Side-chain swaps in a minibinder against a Magnetospirillum FCP1 homology domain

A protein surface that mixes nonpolar side chains with acidic ones poses a problem of balance: a binder has to shield the greasy parts from water without burying charges or backbone polar groups that lack a partner. The site considered here, on an FCP1 homology domain-containing protein from Magnetospirillum, is such a surface, built from helices, a short piece of strand and adjoining loops. The binder is a helical miniprotein of 65 residues. All structures are computed, and every verdict on binding is a prediction from a modeled interface score, not a measurement.

Target sequence: MAVLYLDIDGPLLRSAVPGAVWNAGWEIAPHAGAFLRWAVEHHTPYWLTTRDRSGSHAGIVRAFRECSNWDDALEPLLLRITPLRWDASKAAAINMQADFYWIDDDPGPFDLMLLEQQGRRDRWIEANTDVFPDALLAVMAVIDVLTNAYFAPT

Starting binder sequence: MKSRYERRLDRLKRQLSKLPDDDPIVGKIQEVAALAEAYETDKDIDYAVNLAEFALRSYNRRRAR

The predicted pose of the binder on its target:
């Protein structure tokens, strides 16, 4: 079991028309429902997202609801994940002492510097579903390896 | 002629074939590598191969030979 810090834009939401000029709308990435169920069932997920910096679900639910492929069954999963309050730096909201992974497509250079200072840069897992639509399958498998590679009977 | 990414994928598959075939963790790494075969661009192959290689390195470090 690990702590998961979840971005939304990139890992879970993607452009509805990849490569469009702009403002083509958003869609929920492939496997997002399975990923969110896996996260809440096996780990301790938190929302860490520009969609809502206030520690509420309001911006998060709105972002998903506005997607062209919105599925009402996702709402309970979104609400089970604790949203974090943060301001200028996502890494400042991360508990660097936890066994965590941060799933995000584009951390800021300051946030990456904070991870490096703590020796935790390898805890960021890049996921960009605009580039690699099945990224969430790969992320789940990698985290399963990284957490289940705890070989001892311990 | 194979691309450099296809050669990386072939190398990764050979490394995985030497690991225990009944280990479910090895199976998960193979699933990530297999995603690369479903994609038609070198960029998509690179991403899946990078993640699978990261997972394999982590697996091998923890096995400690």
């Amino acid at each position: 079991m690990a702590v998961l810090y979840l971005d939304i834009d990139g890992p879970l939401l993607r452009s509805a028309v990849p490569g469009a000029v702009w403002n083509a709308g958003w869609e929920i990435a492939p496997h997002a429902g399975a990923f969110l169920r896996w996260a809440v069932e096996h780990h301790t997920p938190y929302w860490l997202t520009t969609r809502d910096r206030s520690g509420s679900h309001a911006g998060i639910v709105r972002a998903f609801r506005e997607c062209s492929n919105w599925d009402d069954a996702l709402e309970p999963l979104l609400l089970r994940i604790t949203p974090l309050r943060w301001d200028a730096s996502k890494a400042a909201a991360i508990n660097m002492q936890a066994d965590f992974y941060w799933i995000d497509d584009d951390p800021g250079p300051f946030d990456l510097m904070l991870l490096e200072q703590q020796g935790r840069r390898d805890r960021w897992i890049e996921a960009n579903t605009d580039v690699f639509p099945d990224a969430l399958l790969a992320v789940m498998a990698v985290i399963d390896v990284l957490t289940n590679a705890y070989f001892a009977p311990t | 002629m194979k691309s450099r990414y296809e050669r990386r994928l072939d190398r990764l598959k050979r490394q995985l074939s030497k690991l225990p075939d009944d280990d479910p963790i090895v199976g998960k790494i193979q699933e990530v590598a297999a995603l690369a075969e479903a994609y038609e661009t070198d960029k998509d192959i690179d991403y899946a191969v990078n993640l699978a290689e990261f997972a394999l390195r982590s697996y091998n470090r923890r096995r400690a030979r």

Each trial makes one swap in the binder and compares the result with the parent sequence, meaning the best design up to that point.

Trial 1 makes the swap F54K in helix 3, and the variant is level with the parent sequence by the score. The starting design cannot be placed reliably on the target, so there are no contacts to assign to its Phe54. The new lysine is modeled with a hydrogen bond to the backbone of target Asp122, but this brings no predicted advantage and the swap is not kept.

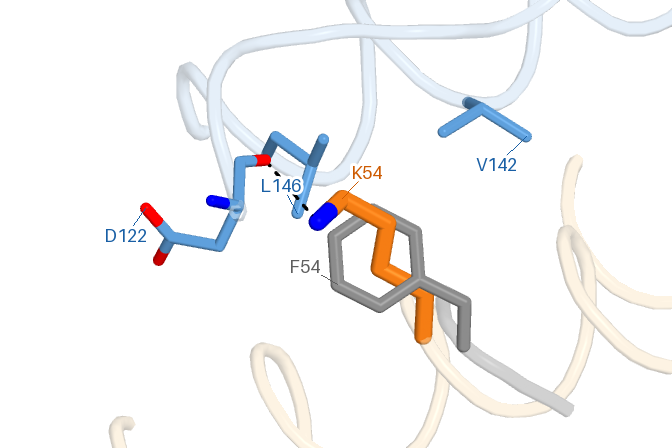
The F54K swap, with the old side chain in gray, the new one in orange, and target Asp122, Val142 and Leu146 in blue. In every panel, a dashed line is a polar contact in that particular model; the discussion ignores those that don't recur across predictions.

In trial 2, K28A in helix 2 is inferior by the score. The swap reduces a long, positively charged side chain to a methyl group. Neither version has a dependable position on the target, so the decline cannot be traced to a contact. The binder keeps Lys28.

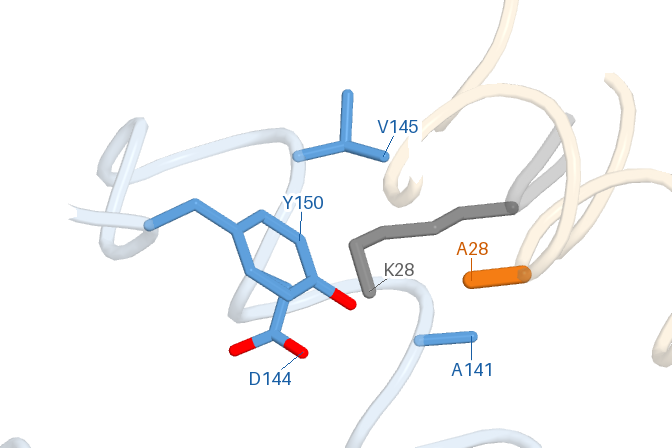
The K28A swap beside target Ala141, Asp144, Val145 and Tyr150.

Trial 3 tests L35N, also in helix 2, and the score rates it inferior to the parent sequence. A polar amide replaces a nonpolar side chain of similar size. This could cost hydrophobic packing or helix stability, but with the docking uncertain for both designs, either reason is conjecture. Leu35 stays in the binder.

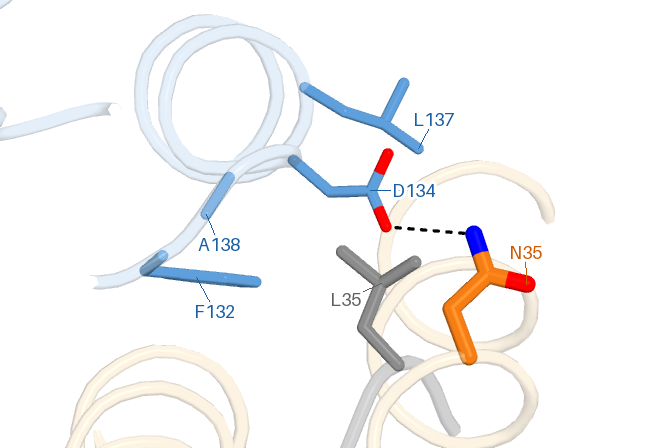
The L35N swap with target Phe132, Asp134, Leu137 and Ala138.

Y59F, the swap in trial 4, leaves the score about where it was. It removes only the hydroxyl from an aromatic ring in helix 3. The models settle on no clear binding arrangement with or without that group, and the parent sequence is retained.

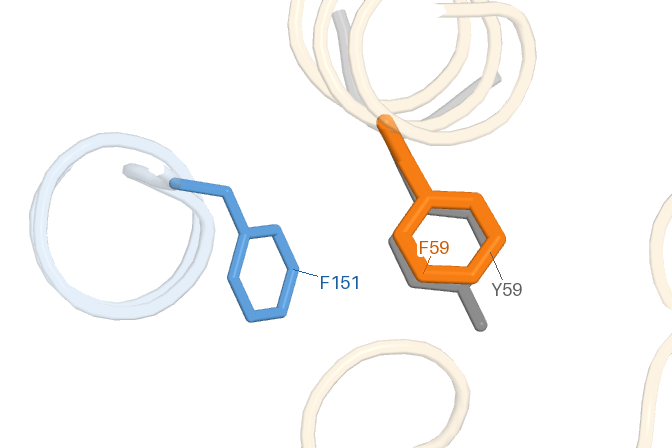
The Y59F swap and target Phe151.

Trial 5 introduces R62K near the end of helix 3 and is comparable to the parent sequence by the score. The positive charge is preserved, and the lysine forms a modeled hydrogen bond to the backbone of target Leu146. The arginine version offers no trustworthy complex for comparison. The swap is set aside.

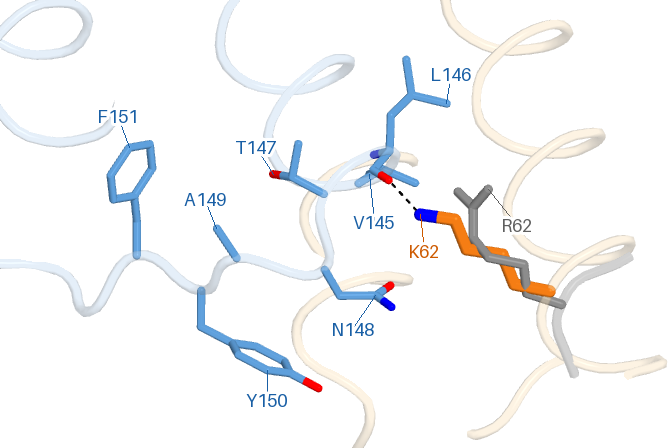
The R62K swap alongside the target stretch from Val145 to Phe151.

In trial 6, Y39N produces no appreciable change in the score. This position lies in the binder loop between helices 2 and 3, where a small amide now replaces a large ring. The binder's placement remains unresolved, so the trial says little about what this loop needs, and the tyrosine stays.

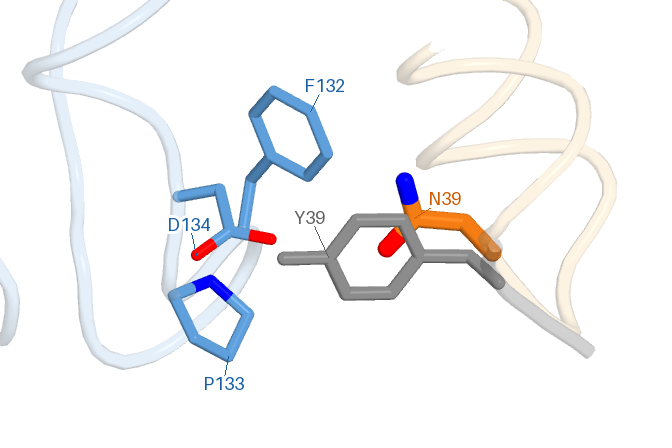
The Y39N swap with target Phe132, Pro133 and Asp134.

Trial 7 makes the swap I25N near the start of helix 2, and the variant is far superior by the score. Where the isoleucine version has no reliable docking, this one takes up a defined position, with binder Asn25 resting against target Tyr150. A small polar side chain plausibly suits this edge of the site better than a branched hydrocarbon, though one packing contact hardly accounts for so large a gain. I25N enters the parent sequence.

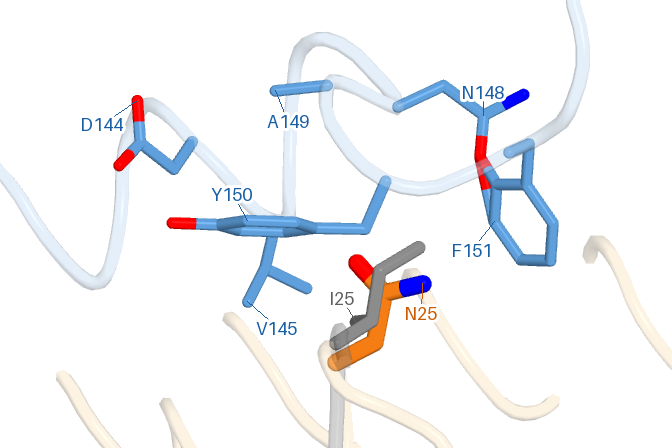
The I25N swap among target Asp144, Val145, Asn148 and Tyr150.

Trial 8 changes the same position again with N25V, which is far inferior by the score. The contact with target Tyr150 disappears along with any well-defined complex. Valine is smaller than isoleucine but likewise nonpolar and branched at the beta carbon, which suggests that polarity or shape matters here more than size alone. The binder keeps Asn25.

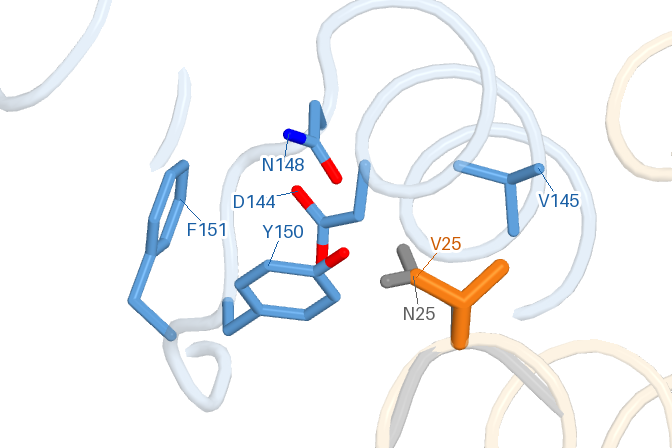
The N25V swap among target Asp144, Val145, Asn148 and Tyr150.

Trial 9 applies K28A to the parent sequence that now carries I25N, and the result is inferior by the score. Binder Lys28 lies against target Ala141 and Tyr150 and hydrogen-bonds to the latter, whereas alanine retains only the packing against that tyrosine. The lysine therefore appears to use both its hydrocarbon stem and its polar tip. The outcome agrees with trial 2, and the swap is again dropped.

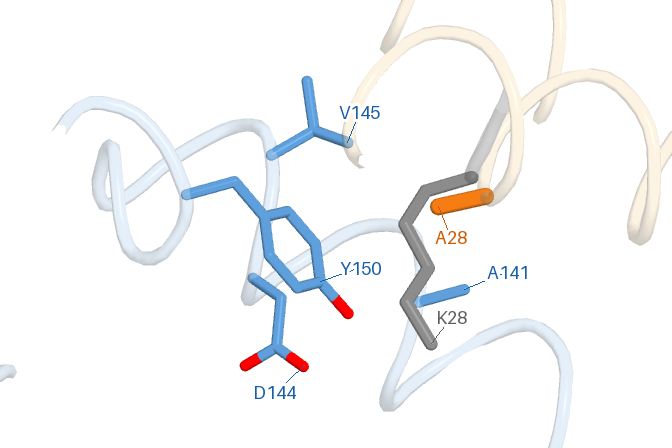
The K28A swap with target Ala141, Asp144, Val145 and Tyr150.

In trial 10, D44Q near the start of helix 3 proves far superior by the score. Binder Asp44 only grazes target Val131, while the longer glutamine hydrogen-bonds to that residue's backbone and packs against target Phe132. Elsewhere, binder Leu51 gains contact with target Val142, and binder Leu35 loses contact with target Phe132. An amide can donate a hydrogen bond where a carboxylate cannot, and shedding a negative charge may also help beside an acidic surface. D44Q is carried forward with I25N.

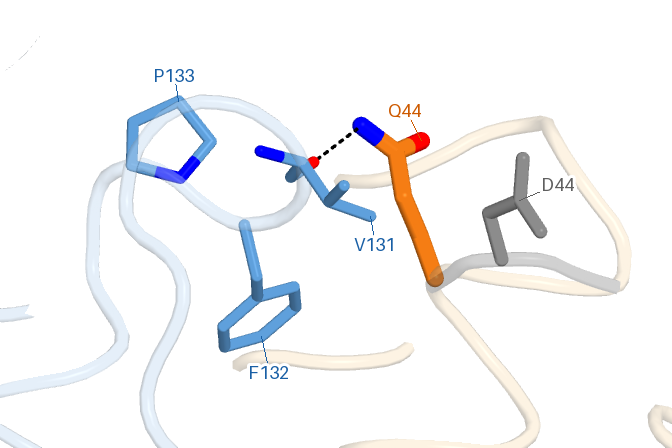
The D44Q swap with target Val131, Phe132 and Pro133, the old binder superimposed on the new pose.

Trial 11 tests Y47L in helix 3, and by the score it is inferior to the parent sequence. Binder Tyr47 hydrogen-bonds to the backbone of target Glu126 and packs against target Glu126, Phe132 and Ala135. Leucine still touches the first two and adds target Val131, but gives up the hydrogen bond and the alanine contact. Nearby, binder Leu35 trades target Leu137 for Phe132, and binder Gln44 stops packing on that phenylalanine. Nonpolar bulk alone seems unable to replace a ring tipped with a hydroxyl, and the tyrosine is retained.

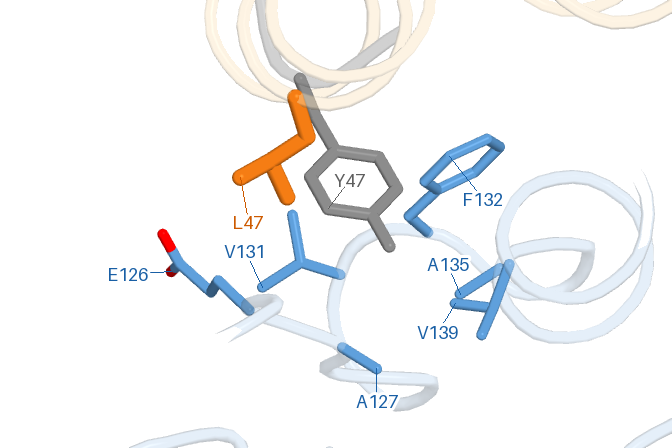
The Y47L swap with target Glu126, Val131, Phe132 and Ala135.

With A55Q in trial 12, the design is far inferior by the score. In helix 3 of the binder, Ala55 sits against target Val142 and Val145. Glutamine keeps both contacts and adds a hydrogen bond to the backbone of target Ala141, yet binder Val32, Leu35 and Tyr39 lose their packing on target Ala138, Leu137 and Phe132, respectively. The likely reading is that a long polar side chain in a tight nonpolar spot props the surfaces apart, at a cost the new bond cannot repay. The swap is discarded.

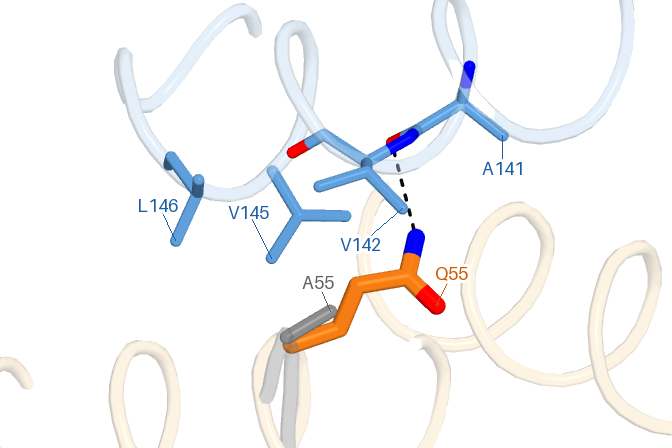
The A55Q swap facing target Ala141, Val142, Val145 and Leu146.

Trial 13 makes the loop swap Y39A, which is superior by the score. Binder Tyr39 packs against target Phe132 and Pro133 and hydrogen-bonds to target Asp134, while alanine makes no lasting contact. Binder Leu35 also loses touch with target Asp134, but binder Lys28 gains packing on target Asp144, and binder Leu51 on target Ala138. The local losses do not explain the gain; possibly the helices seat better without the ring. Asparagine at this position made no difference in trial 6, although that parent sequence had no defined docking to refine. Y39A joins the swaps carried forward.

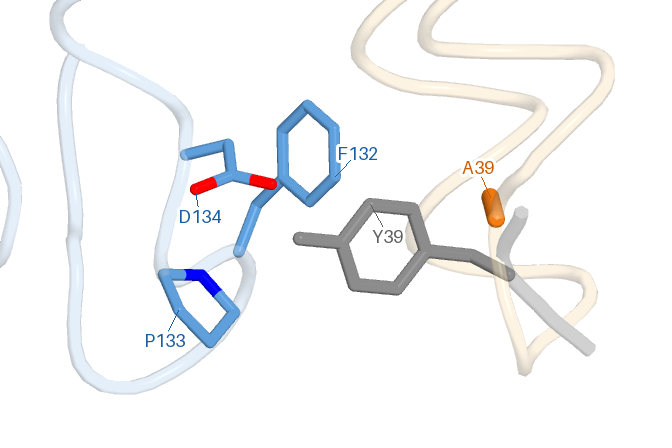
The Y39A swap with target Phe132, Pro133 and Asp134.

In trial 14, L51Q in helix 3 scores on a par with the parent sequence. Binder Leu51 packs against target Ala138 and Val142, whereas glutamine only brushes target Ile125, Glu126 and Val142. New contacts, from binder Leu35 to target Phe132 and from binder Phe54 to target Val142, may make up for the looser fit. The leucine remains.

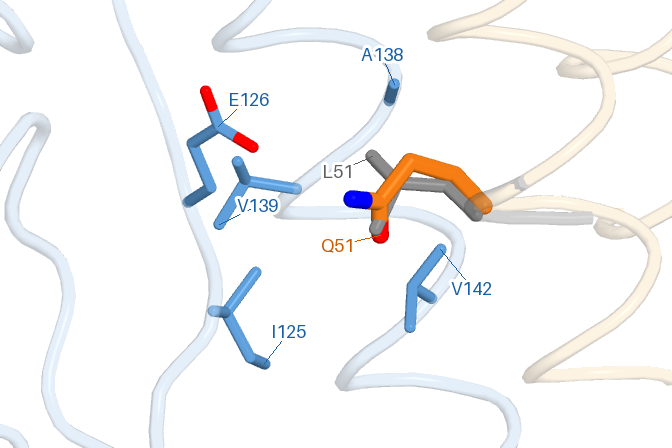
The L51Q swap with target Ile125, Glu126, Ala138 and Val142.

Trial 15 reverses a charge at the start of helix 3 with K43E, and the score is essentially unchanged. Lysine and glutamate both lie against target Val131, and binder Leu35 picks up a contact with target Phe132. The valine probably meets the hydrocarbon stem that both side chains share, which would make the sign of the charge unimportant. The swap is not adopted.

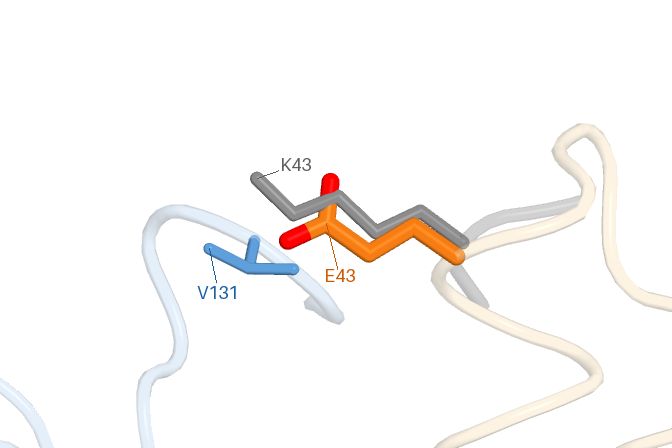
The K43E swap next to target Val131.

P24I, at the start of helix 2, is the swap in trial 16, and it is about equal to the parent sequence by the score. Binder Pro24 rests on target Tyr150, while isoleucine makes only glancing contact with target Asn148. Binder Asn25 gains packing on target Asn148 and a hydrogen bond to the backbone of target Tyr150. Binder Arg62 exchanges its packing on target Asn148 for a hydrogen bond to that residue's backbone. This end of the interface appears to allow alternative arrangements of similar worth, and the proline stays.

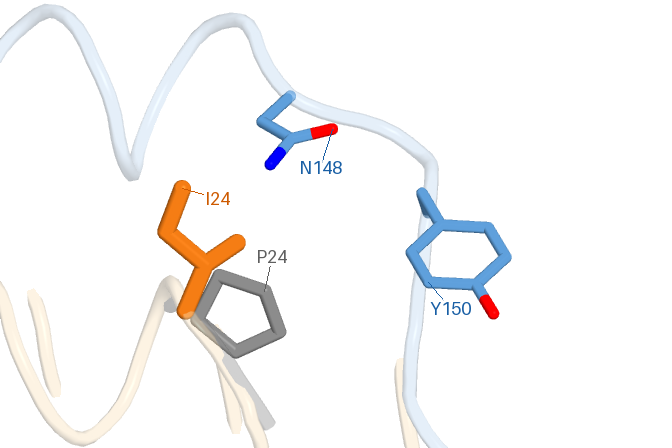
The P24I swap with target Asn148 and Tyr150.

Trial 17 repeats F54K on the current parent sequence, and the two are level by the score. Binder Phe54 packs against target Asp122 and Leu146. Lysine keeps the leucine contact and hydrogen-bonds to the aspartate's backbone, as in trial 1, while binder Lys28 loses its packing on target Asp144. The exchange of packing for a polar contact seems roughly even, and the parent sequence stands.

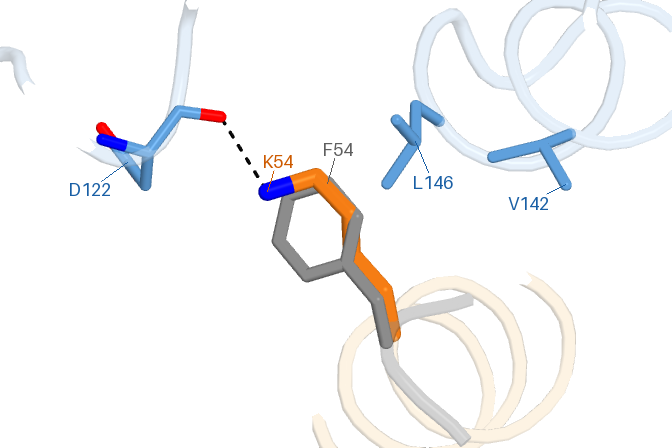
The F54K swap with target Asp122, Val142 and Leu146.

In trial 18, Y47G is far inferior by the score. Glycine scarcely reaches target Phe132, and the tyrosine's packing and its hydrogen bond to the backbone of target Glu126 are gone. The losses spread: binder Gln44 no longer bonds to the backbone of target Val131, and binder Lys28 and Leu51 lose packing on target Asp144 and Val142, respectively. New contacts from binder Leu35 to target Phe132 and Asp134, and from binder Gln44 to target Pro133, do not compensate. Together with Y47L, this suggests that both bulk and hydrogen bonding count here, and glycine may also loosen helix 3. The swap is rejected.

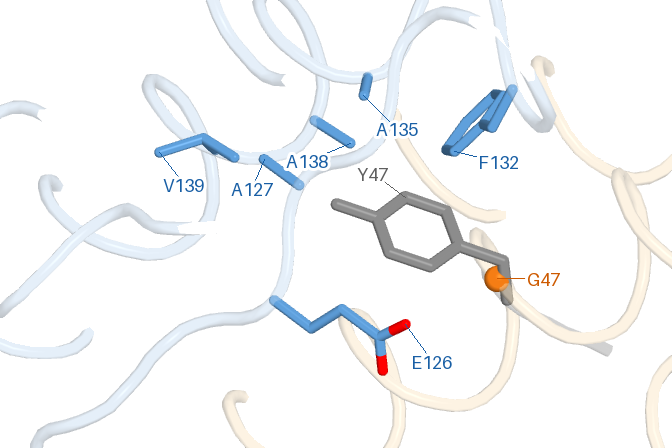
The Y47G swap with target Glu126, Phe132, Ala135 and Ala138.

The best design of the series is I25N + Y39A + D44Q. It is far superior to the starting design by the score, and its interface is predicted with confidence.

Final binder sequence: MKSRYERRLDRLKRQLSKLPDDDPNVGKIQEVAALAEAAETDKQIDYAVNLAEFALRSYNRRRAR

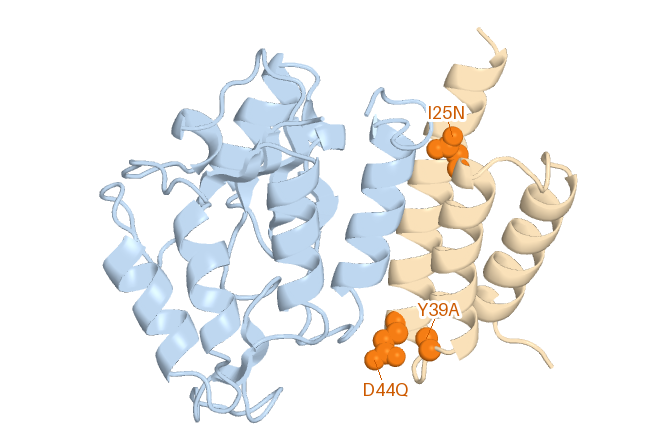
The whole final complex, with the target in pale blue, the binder in pale orange, and the side chains that differ from the start as orange spheres.

The predictions favor a binder that lays two helices over the target's nonpolar patch and secures the edges with hydrogen bonds, several of them to the target's backbone. In the middle, binder Ile29, Val32, Leu35, Leu51 and Ala55 together cover target Leu137, Ala138, Val142 and Val145. A small side chain is favored at binder position 55, and leucine over asparagine at 35, while positions 29 and 32 are untested. At one edge, the models favor a tyrosine at binder position 47 and a glutamine at 44, which bond to the backbones of target Glu126 and Val131, respectively, and both pack against target Phe132. At the other, they favor an asparagine at binder position 25, which hydrogen-bonds to target Asn148 in the final model, and a lysine at 28, which forms a salt bridge with target Asp144 and a hydrogen bond with target Tyr150. In the binder's loop, alanine is preferred to tyrosine at position 39 despite making less contact.

For predicted binding, the choices to avoid in the binder are a beta-branched nonpolar residue at 25, aspartate at 44, a shortened side chain at 28 or 47, and a long polar one at 55. Binder positions 24, 43, 51 and 54 tolerate the alternatives tried. Throughout, the predictions suggest judging an added hydrogen bond by what happens to the packing around it.